The binder covers a mostly helical surface of its target, where leucine and alanine side chains form a nonpolar patch bordered by charged residues. The target is the cytotoxic translational repressor of a toxin-antitoxin stability system from Thermodesulfobacteriota, and the binder is an 87-residue helical minibinder.

Target sequence: MKWIVTYSKKAGKQYDALPPSVQDRLDLLTAELELLGPNRYNWKNYSKLEGSTQRYHCHIKKGKPTYVAVWEVVDNRVRLLEVTYVGTHEKAPY

Starting binder: SMLEALRQMAKEDIDEGRRLARKMLRLADRLGEPETELIISLLRFFLAVIDGEDPSEARRQAVSMMTPEDKRENLETMEKLKREFQQ

Here is the predicted structure of the unmutated complex.
Amino acid sequence: MKWIVTYSKKAGKQYDALPPSVQDRLDLLTAELELLGPNRYNWKNYSKLEGSTQRYHCHIKKGKPTYVAVWEVVDNRVRLLEVTYVGTHEKAPY
Amino acid sequence: SMLEALRQMAKEDIDEGRRLARKMLRLADRLGEPETELIISLLRFFLAVIDGEDPSEARRQAVSMMTPEDKRENLETMEKLKREFQQ
């Protein structure tokens, strides 16, 4: 079934500041997260991040700068995940 | 796979399946990148099927781009969609 995808307050503000082309890519990623869940193997540099939580990332748009997204499975039983960072690779929280 | 998830969603709520597929198609098409071409063709196939239109062109385009792995993931679902929504 469908996943519930939320943006943290921080990630929502980051989204609003993104270039339109990056926002479009992120909208596609969000739709895929809703339909298919947190494992986005088809996105560039997709990987699970180290740590005790189920955090994931991928590259949204390569370039100067490269943009990335980070999301976390909040509760697998109810299919809830949260996008916690959208922004440049340089400032990513990993 | 995306197509299987859309099939299951449309069986439960065809309007939601259509809405999400249309959203994804618009976004992928707007990006205009080679790596989204298979996804676009699969979404066009899905929409043609659930809207009662001829899916043959979208099917041909999708199949022409499939690796063997893509075929394993998608061909059966494509046939199921046609049977379930177009008889």

All structures and outcomes here are computed predictions, with no experimental measurement behind them. Each variant is built on and compared with the template, meaning the best design so far.

## Variant 1: positions 2, 5 and 6

What happens when Met2Phe, Ala5Phe and Leu6Trp enter the binder's first helix together?

Result: Predicted affinity is lower, and the starting design remains the template. All three original residues lie against target Leu35, with Met2 only grazing it and Leu36. With the aromatic replacements, the model cannot place the binder reliably. Crowding is plausible, but no single mutation can be blamed.

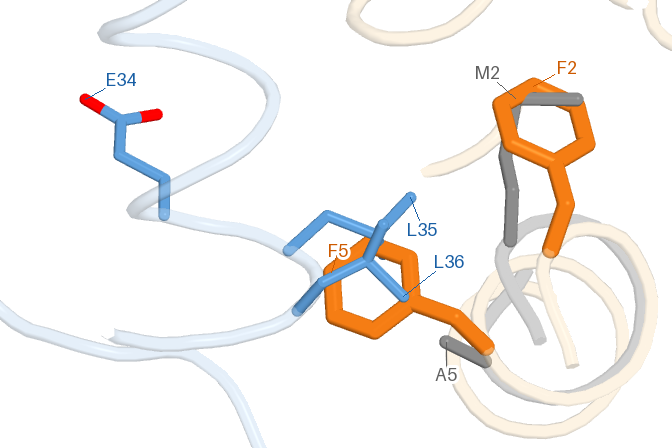
Ala5Phe and Met2Phe are overlaid on the earlier design's pose, with old side chains gray, new ones orange, and target Glu34, Leu35 and Leu36 blue. The close-ups each come from a single predicted structure, whose polar contacts are dashed; a bond that most other predictions lack is treated as absent in the text.

## Variant 2: position 30

How does Arg30Pro, in the binder's second helix, fare?

Result: By the model, this variant is less likely to bind and is set aside. Arg30 forms a salt bridge with target Asp24, whereas the proline variant has no dependable bound arrangement. Proline removes the charge and tends to break helices, and either effect could contribute.

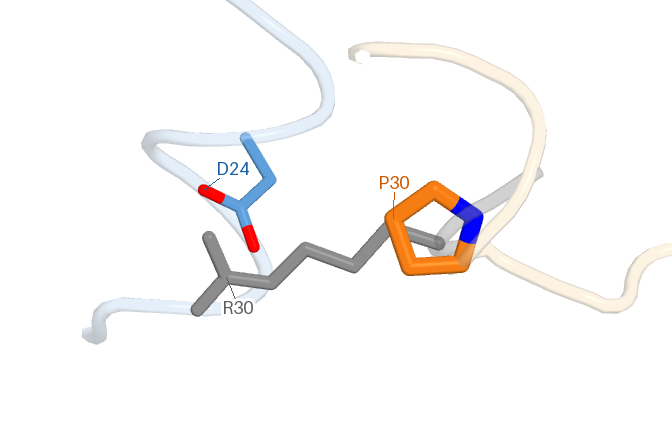
Arg30Pro is shown beside target Asp24.

## Variant 3: position 24

What does Met24Ile do in the second helix?

Result: It is expected to enhance affinity and joins the template. Both side chains rest against target Ala31 and Leu35, but neighboring binder residues gain contacts: Leu20 with target Glu34, and Lys23 with target Ala31. The shorter, branched isoleucine may let the helix settle differently, outweighing a new approach between two negative charges, binder Glu16 and target Glu34.

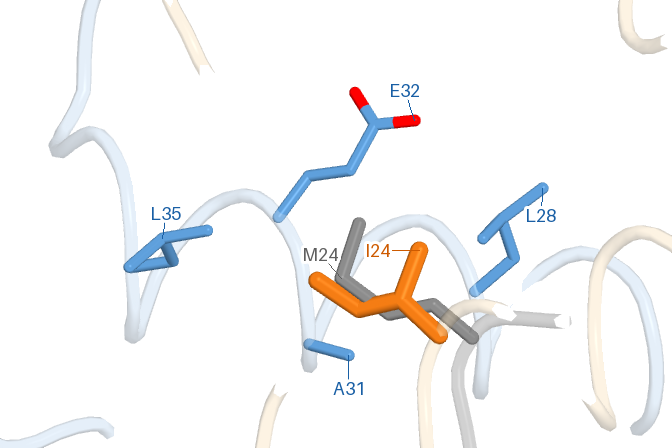
Met24Ile appears with target Leu28, Ala31, Glu32 and Leu35.

## Variant 4: position 1

What follows from Ser1Tyr at the binder's amino terminus?

Result: Predicted affinity falls, so serine stays. Serine lightly brushes target Leu36, while tyrosine lies against target Tyr41. That aromatic pairing looks reasonable, and the contacts do not explain the decline.

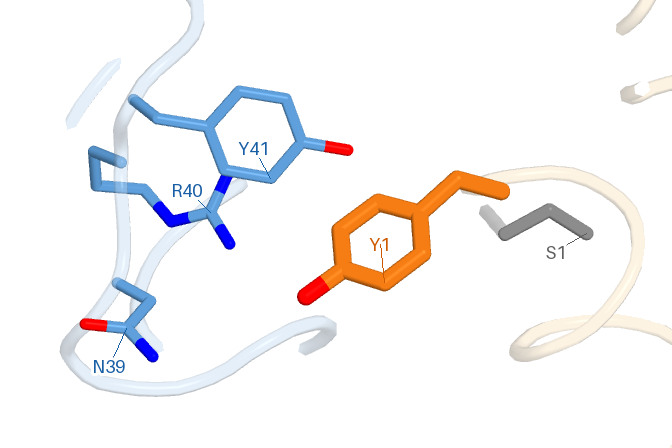
Ser1Tyr is drawn with target Asn39, Arg40 and Tyr41.

## Variant 5: position 31

How does the design respond to Leu31Ile, late in the second helix?

Result: Predicted affinity is essentially unchanged, and the template keeps leucine. Either isomer contacts target Asp24, Arg25 and Leu28. Binder Met2 gains a contact with target Glu32, while binder Glu16, Ile24 and Arg30 lose packing against target Lys2, Leu35 and Asp24, respectively. These shifts appear to have little net effect.

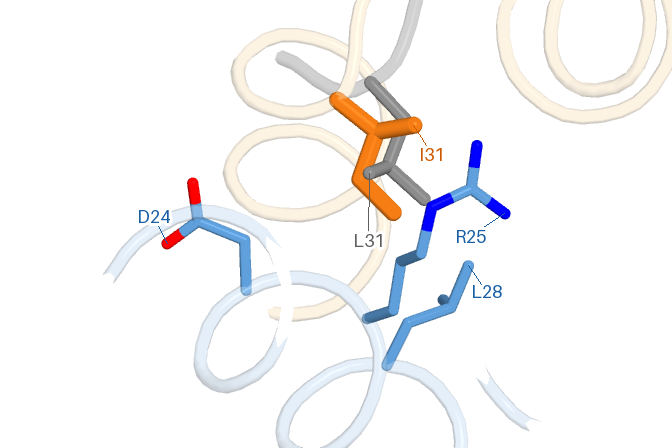
Leu31Ile is shown with target Asp24, Arg25 and Leu28.

## Variant 6: position 5

What is the effect of Ala5Met in the first helix?

Result: The mutation is expected to reduce affinity and is dropped. Alanine sits against target Leu35, but methionine reaches target Met1 instead, and binder Glu16 loses its packing against target Lys2. A small side chain may be what lets this helix lie close to Leu35.

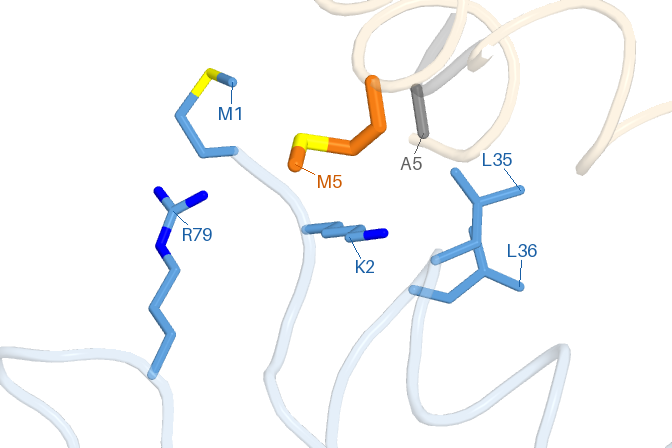
Ala5Met appears among target Met1, Lys2, Leu35, Leu36 and Arg79.

## Variant 7: position 63

What comes of adding a charge to the fourth helix with Val63Glu?

Result: The model finds the variant about as likely to bind, and the template stands. Neither residue makes a lasting contact with the target, which probably explains the tolerance.

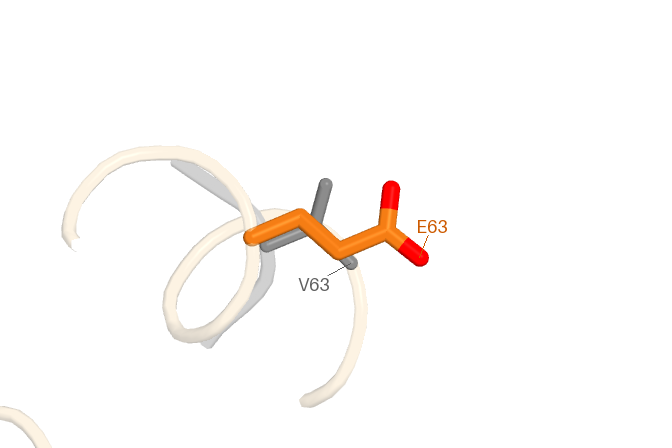
Val63Glu is shown with no target residue near enough to draw.

## Variant 8: position 24

How does Ile24Phe, in the second helix, compare with the template?

Result: Its predicted affinity is lower, so isoleucine is retained. The ring keeps isoleucine's contacts with target Ala31 and Leu35 and adds Leu28 and Glu32. Binder Arg30 also gains a salt bridge to target Asp27, and binder Glu16 no longer sits near the like charge of target Glu34. However, binder Met9 loses packing against target Leu35, as does Glu16 against target Lys2. The ring's bulk may push those parts of the interface apart.

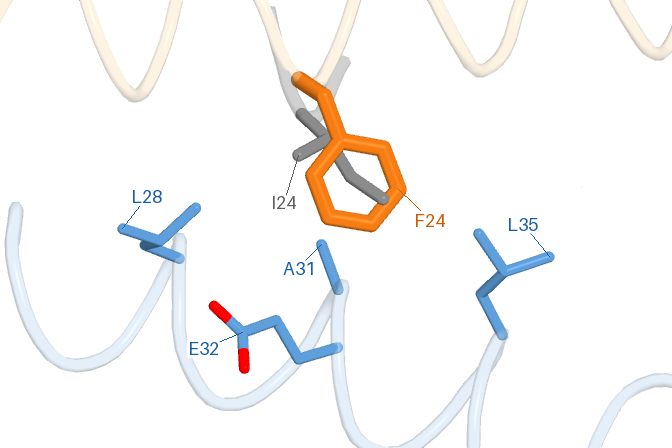
Ile24Phe is drawn with target Leu28, Ala31, Glu32 and Leu35.

## Variant 9: position 39

What happens with Ile39Met in the third helix?

Result: This variant is more likely to bind, by the model, and becomes the template. Isoleucine has no consistent target contact, whereas the longer methionine just reaches target Leu28 and Glu32. Binder Arg30 also gains a salt bridge with target Asp27. The extra reach may help cover the edge of the nonpolar patch.

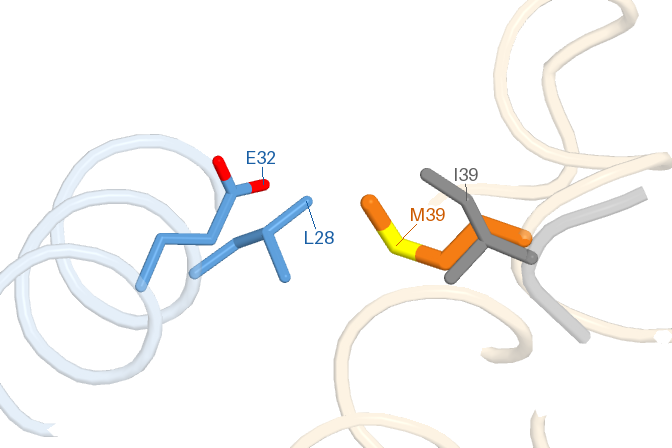
Ile39Met is shown near target Leu28 and Glu32.

## Variant 10: position 27

What does the polar mutation Leu27Asn do in the second helix?

Result: It lowers predicted affinity and is not kept. Both residues contact target Asp27 and Leu28, and asparagine adds a hydrogen bond to the Asp27 backbone. That bond probably cannot repay the cost of stripping water from an amide and losing leucine's nonpolar surface beside Leu28.

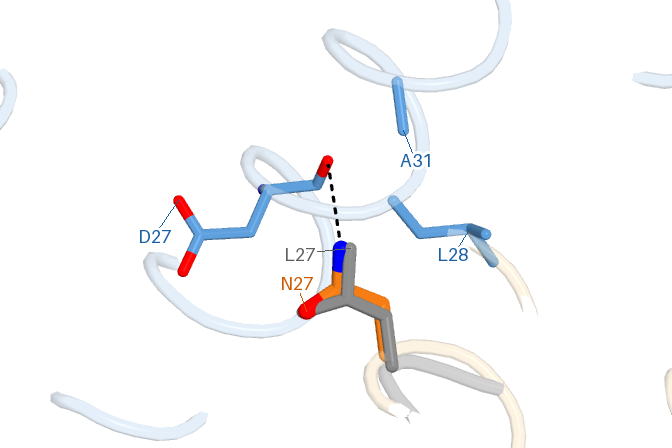
Leu27Asn appears with target Asp27, Leu28 and Ala31.

## Variant 11: positions 20, 24 and 31

How do Leu20His, Ile24Met and Leu31Ile fare together along the second helix?

Result: Predicted affinity is higher, and all three pass into the template. Where Leu20 contacts target Leu35, His20 also contacts Ala31 and Glu34 and hydrogen-bonds to the Ala31 backbone. The restored Met24 keeps target Ala31 but trades Leu35 for Leu28, and Ile31 retains leucine's partners. Elsewhere, binder Met39 settles against target Leu28, while binder Met2 loses packing against target Leu36 and binder Arg30 loses its bridge to target Asp27.

Histidine and methionine may cover the patch in complementary ways. Leu31Ile alone is neutral on an earlier template, but no single mutation can be credited here.

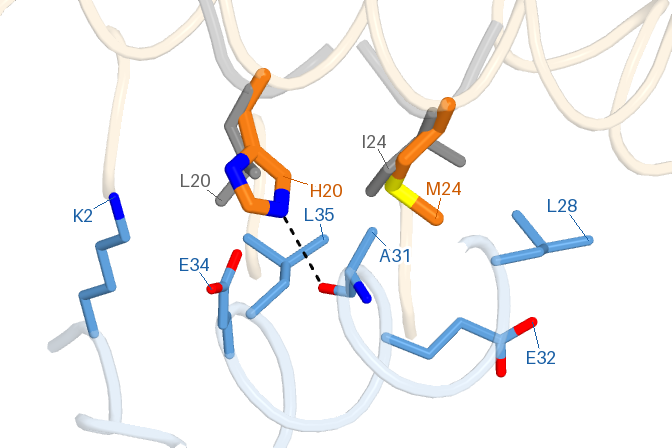
Leu20His and Ile24Met are shown with target Lys2, Leu28, Ala31, Glu32, Glu34 and Leu35.

## Variant 12: position 1

What is the outcome of Ser1Val at the amino terminus?

Result: Binding is less likely according to the model, and serine remains. Valine keeps serine's faint contact with target Leu36 and adds an equally faint one with Tyr41. Such marginal contacts offer no clear explanation.

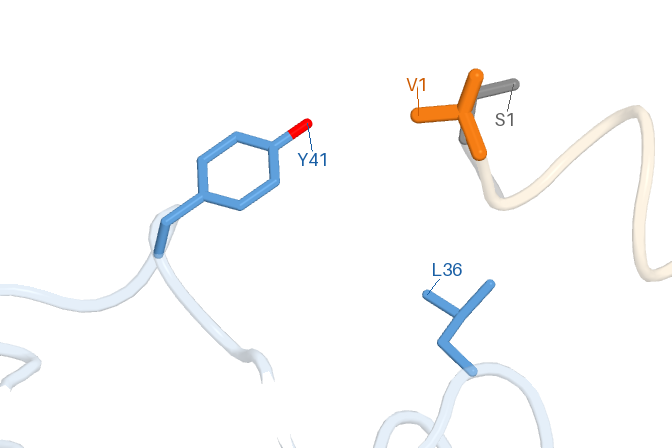
Ser1Val is drawn beside target Leu36 and Tyr41.

## Variant 13: position 36

How does Thr36Asn, in the third helix, affect the design?

Result: The mutation is expected to enhance affinity and is carried forward. Threonine makes no persistent target contact, while asparagine skims target Leu28, and binder Leu27 gains a contact with target Asp24. With so little direct contact, the benefit may come from a shift in the neighboring helix.

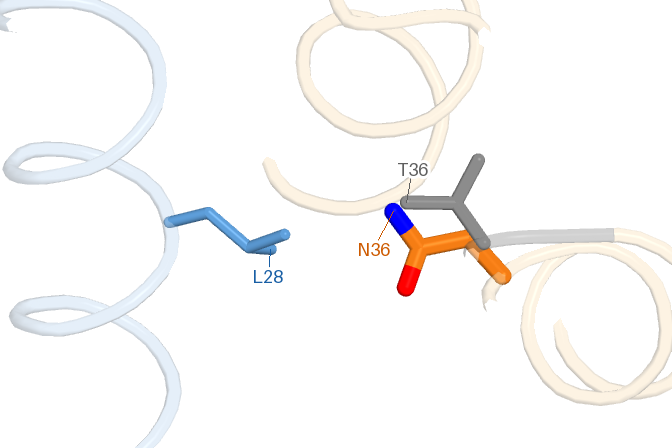
Thr36Asn is shown near target Leu28.

## Variant 14: position 12

What happens when Glu12Ser removes a charge from the first helix?

Result: Predicted affinity holds about level, and the template keeps glutamate. Neither side chain engages the target steadily. Binder Leu27 loses its contact with target Asp24, suggesting that this contact is not decisive by itself.

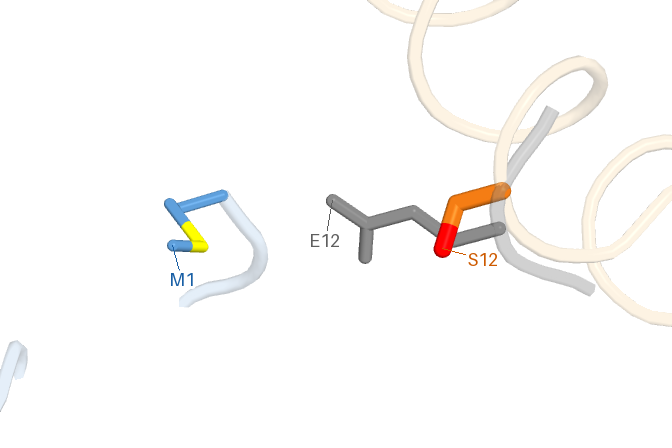
Glu12Ser appears with target Met1.

## Variant 15: position 30

How does Arg30Lys fare in the second helix?

Result: Expected affinity is much the same, so arginine stays. Both residues lie against target Asp24 and form a salt bridge with it. A positive charge on a long, helix-compatible side chain seems sufficient here.

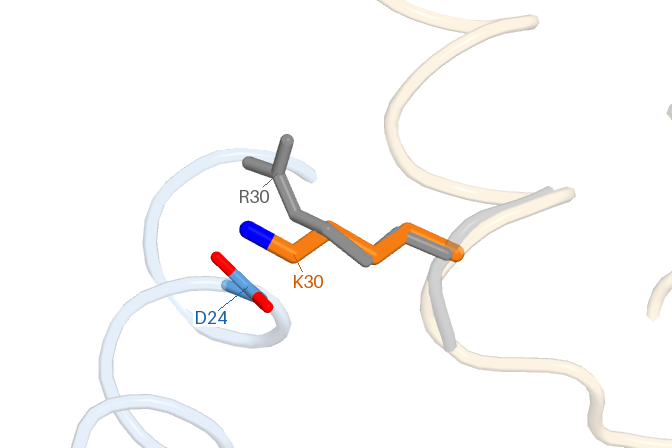
Arg30Lys is drawn beside target Asp24.

## Variant 16: position 24

What does Met24Trp do in the second helix?

Result: Predicted affinity is far lower, and methionine is retained. Met24 fits against target Leu28 and Ala31, but with tryptophan the model finds no trustworthy placement for the binder. Together with the phenylalanine result, this suggests that the site has room for aliphatic side chains but accommodates large, rigid rings poorly.

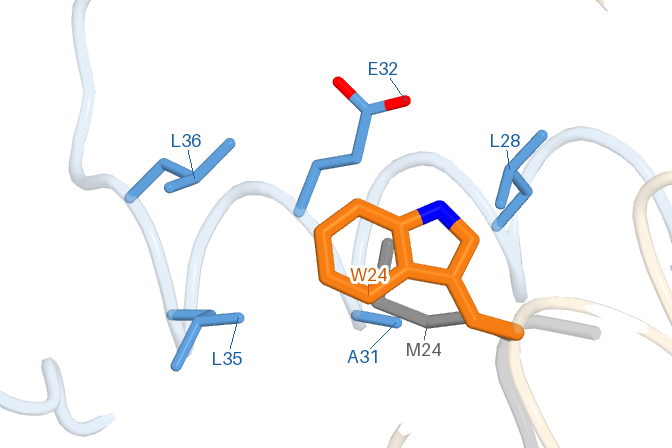
Met24Trp is shown with target Leu28, Ala31, Glu32, Leu35 and Leu36.

## The resulting design

The best design overall is variant 13, which differs from the start by Leu20His, Leu31Ile, Thr36Asn and Ile39Met. Its predicted affinity is far higher than the starting binder's, and its interface is modelled with confidence.

Final binder: SMLEALRQMAKEDIDEGRRHARKMLRLADRIGEPENELMISLLRFFLAVIDGEDPSEARRQAVSMMTPEDKRENLETMEKLKREFQQ

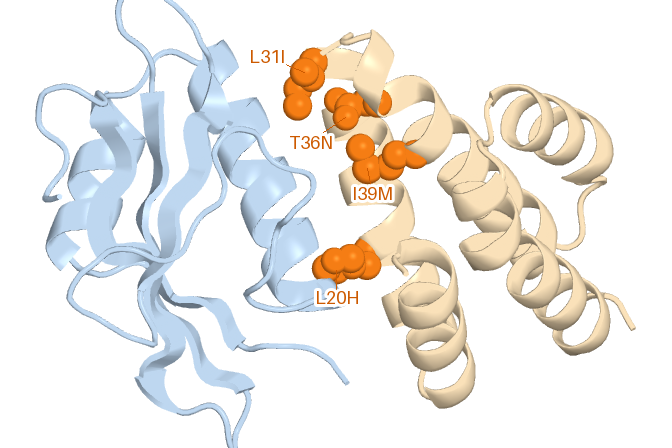
The whole final complex shows the target in pale blue and the binder in pale orange, with side chains that differ from the start as orange spheres.

## What this target wants

The predictions favor nonpolar cover for target Leu28, Ala31 and Leu35. Binder Ala5, Leu6 and Met9 gather around Leu35, with small alanine preferred to methionine at position 5. Binder positions 24, 27 and 31 suit aliphatic side chains: methionine or isoleucine at 24, leucine at 27, and leucine or isoleucine at 31. From the third helix, Met39 and the polar Asn36 are favored near target Leu28.

Around this core, the modelled interface pairs opposite charges. Binder position 30 takes arginine or lysine opposite target Asp24, while binder Glu16, Lys23 and Glu33 bridge to target Lys2, Glu34 and Arg25, respectively. Binder His20, favored in combination with Met24 and Ile31, supplies both packing and a hydrogen bond to the target backbone.

The predictions argue against aromatic bulk at binder position 24 or at positions 2, 5 and 6 together, proline at 30, asparagine at 27, and tyrosine or valine in place of Ser1.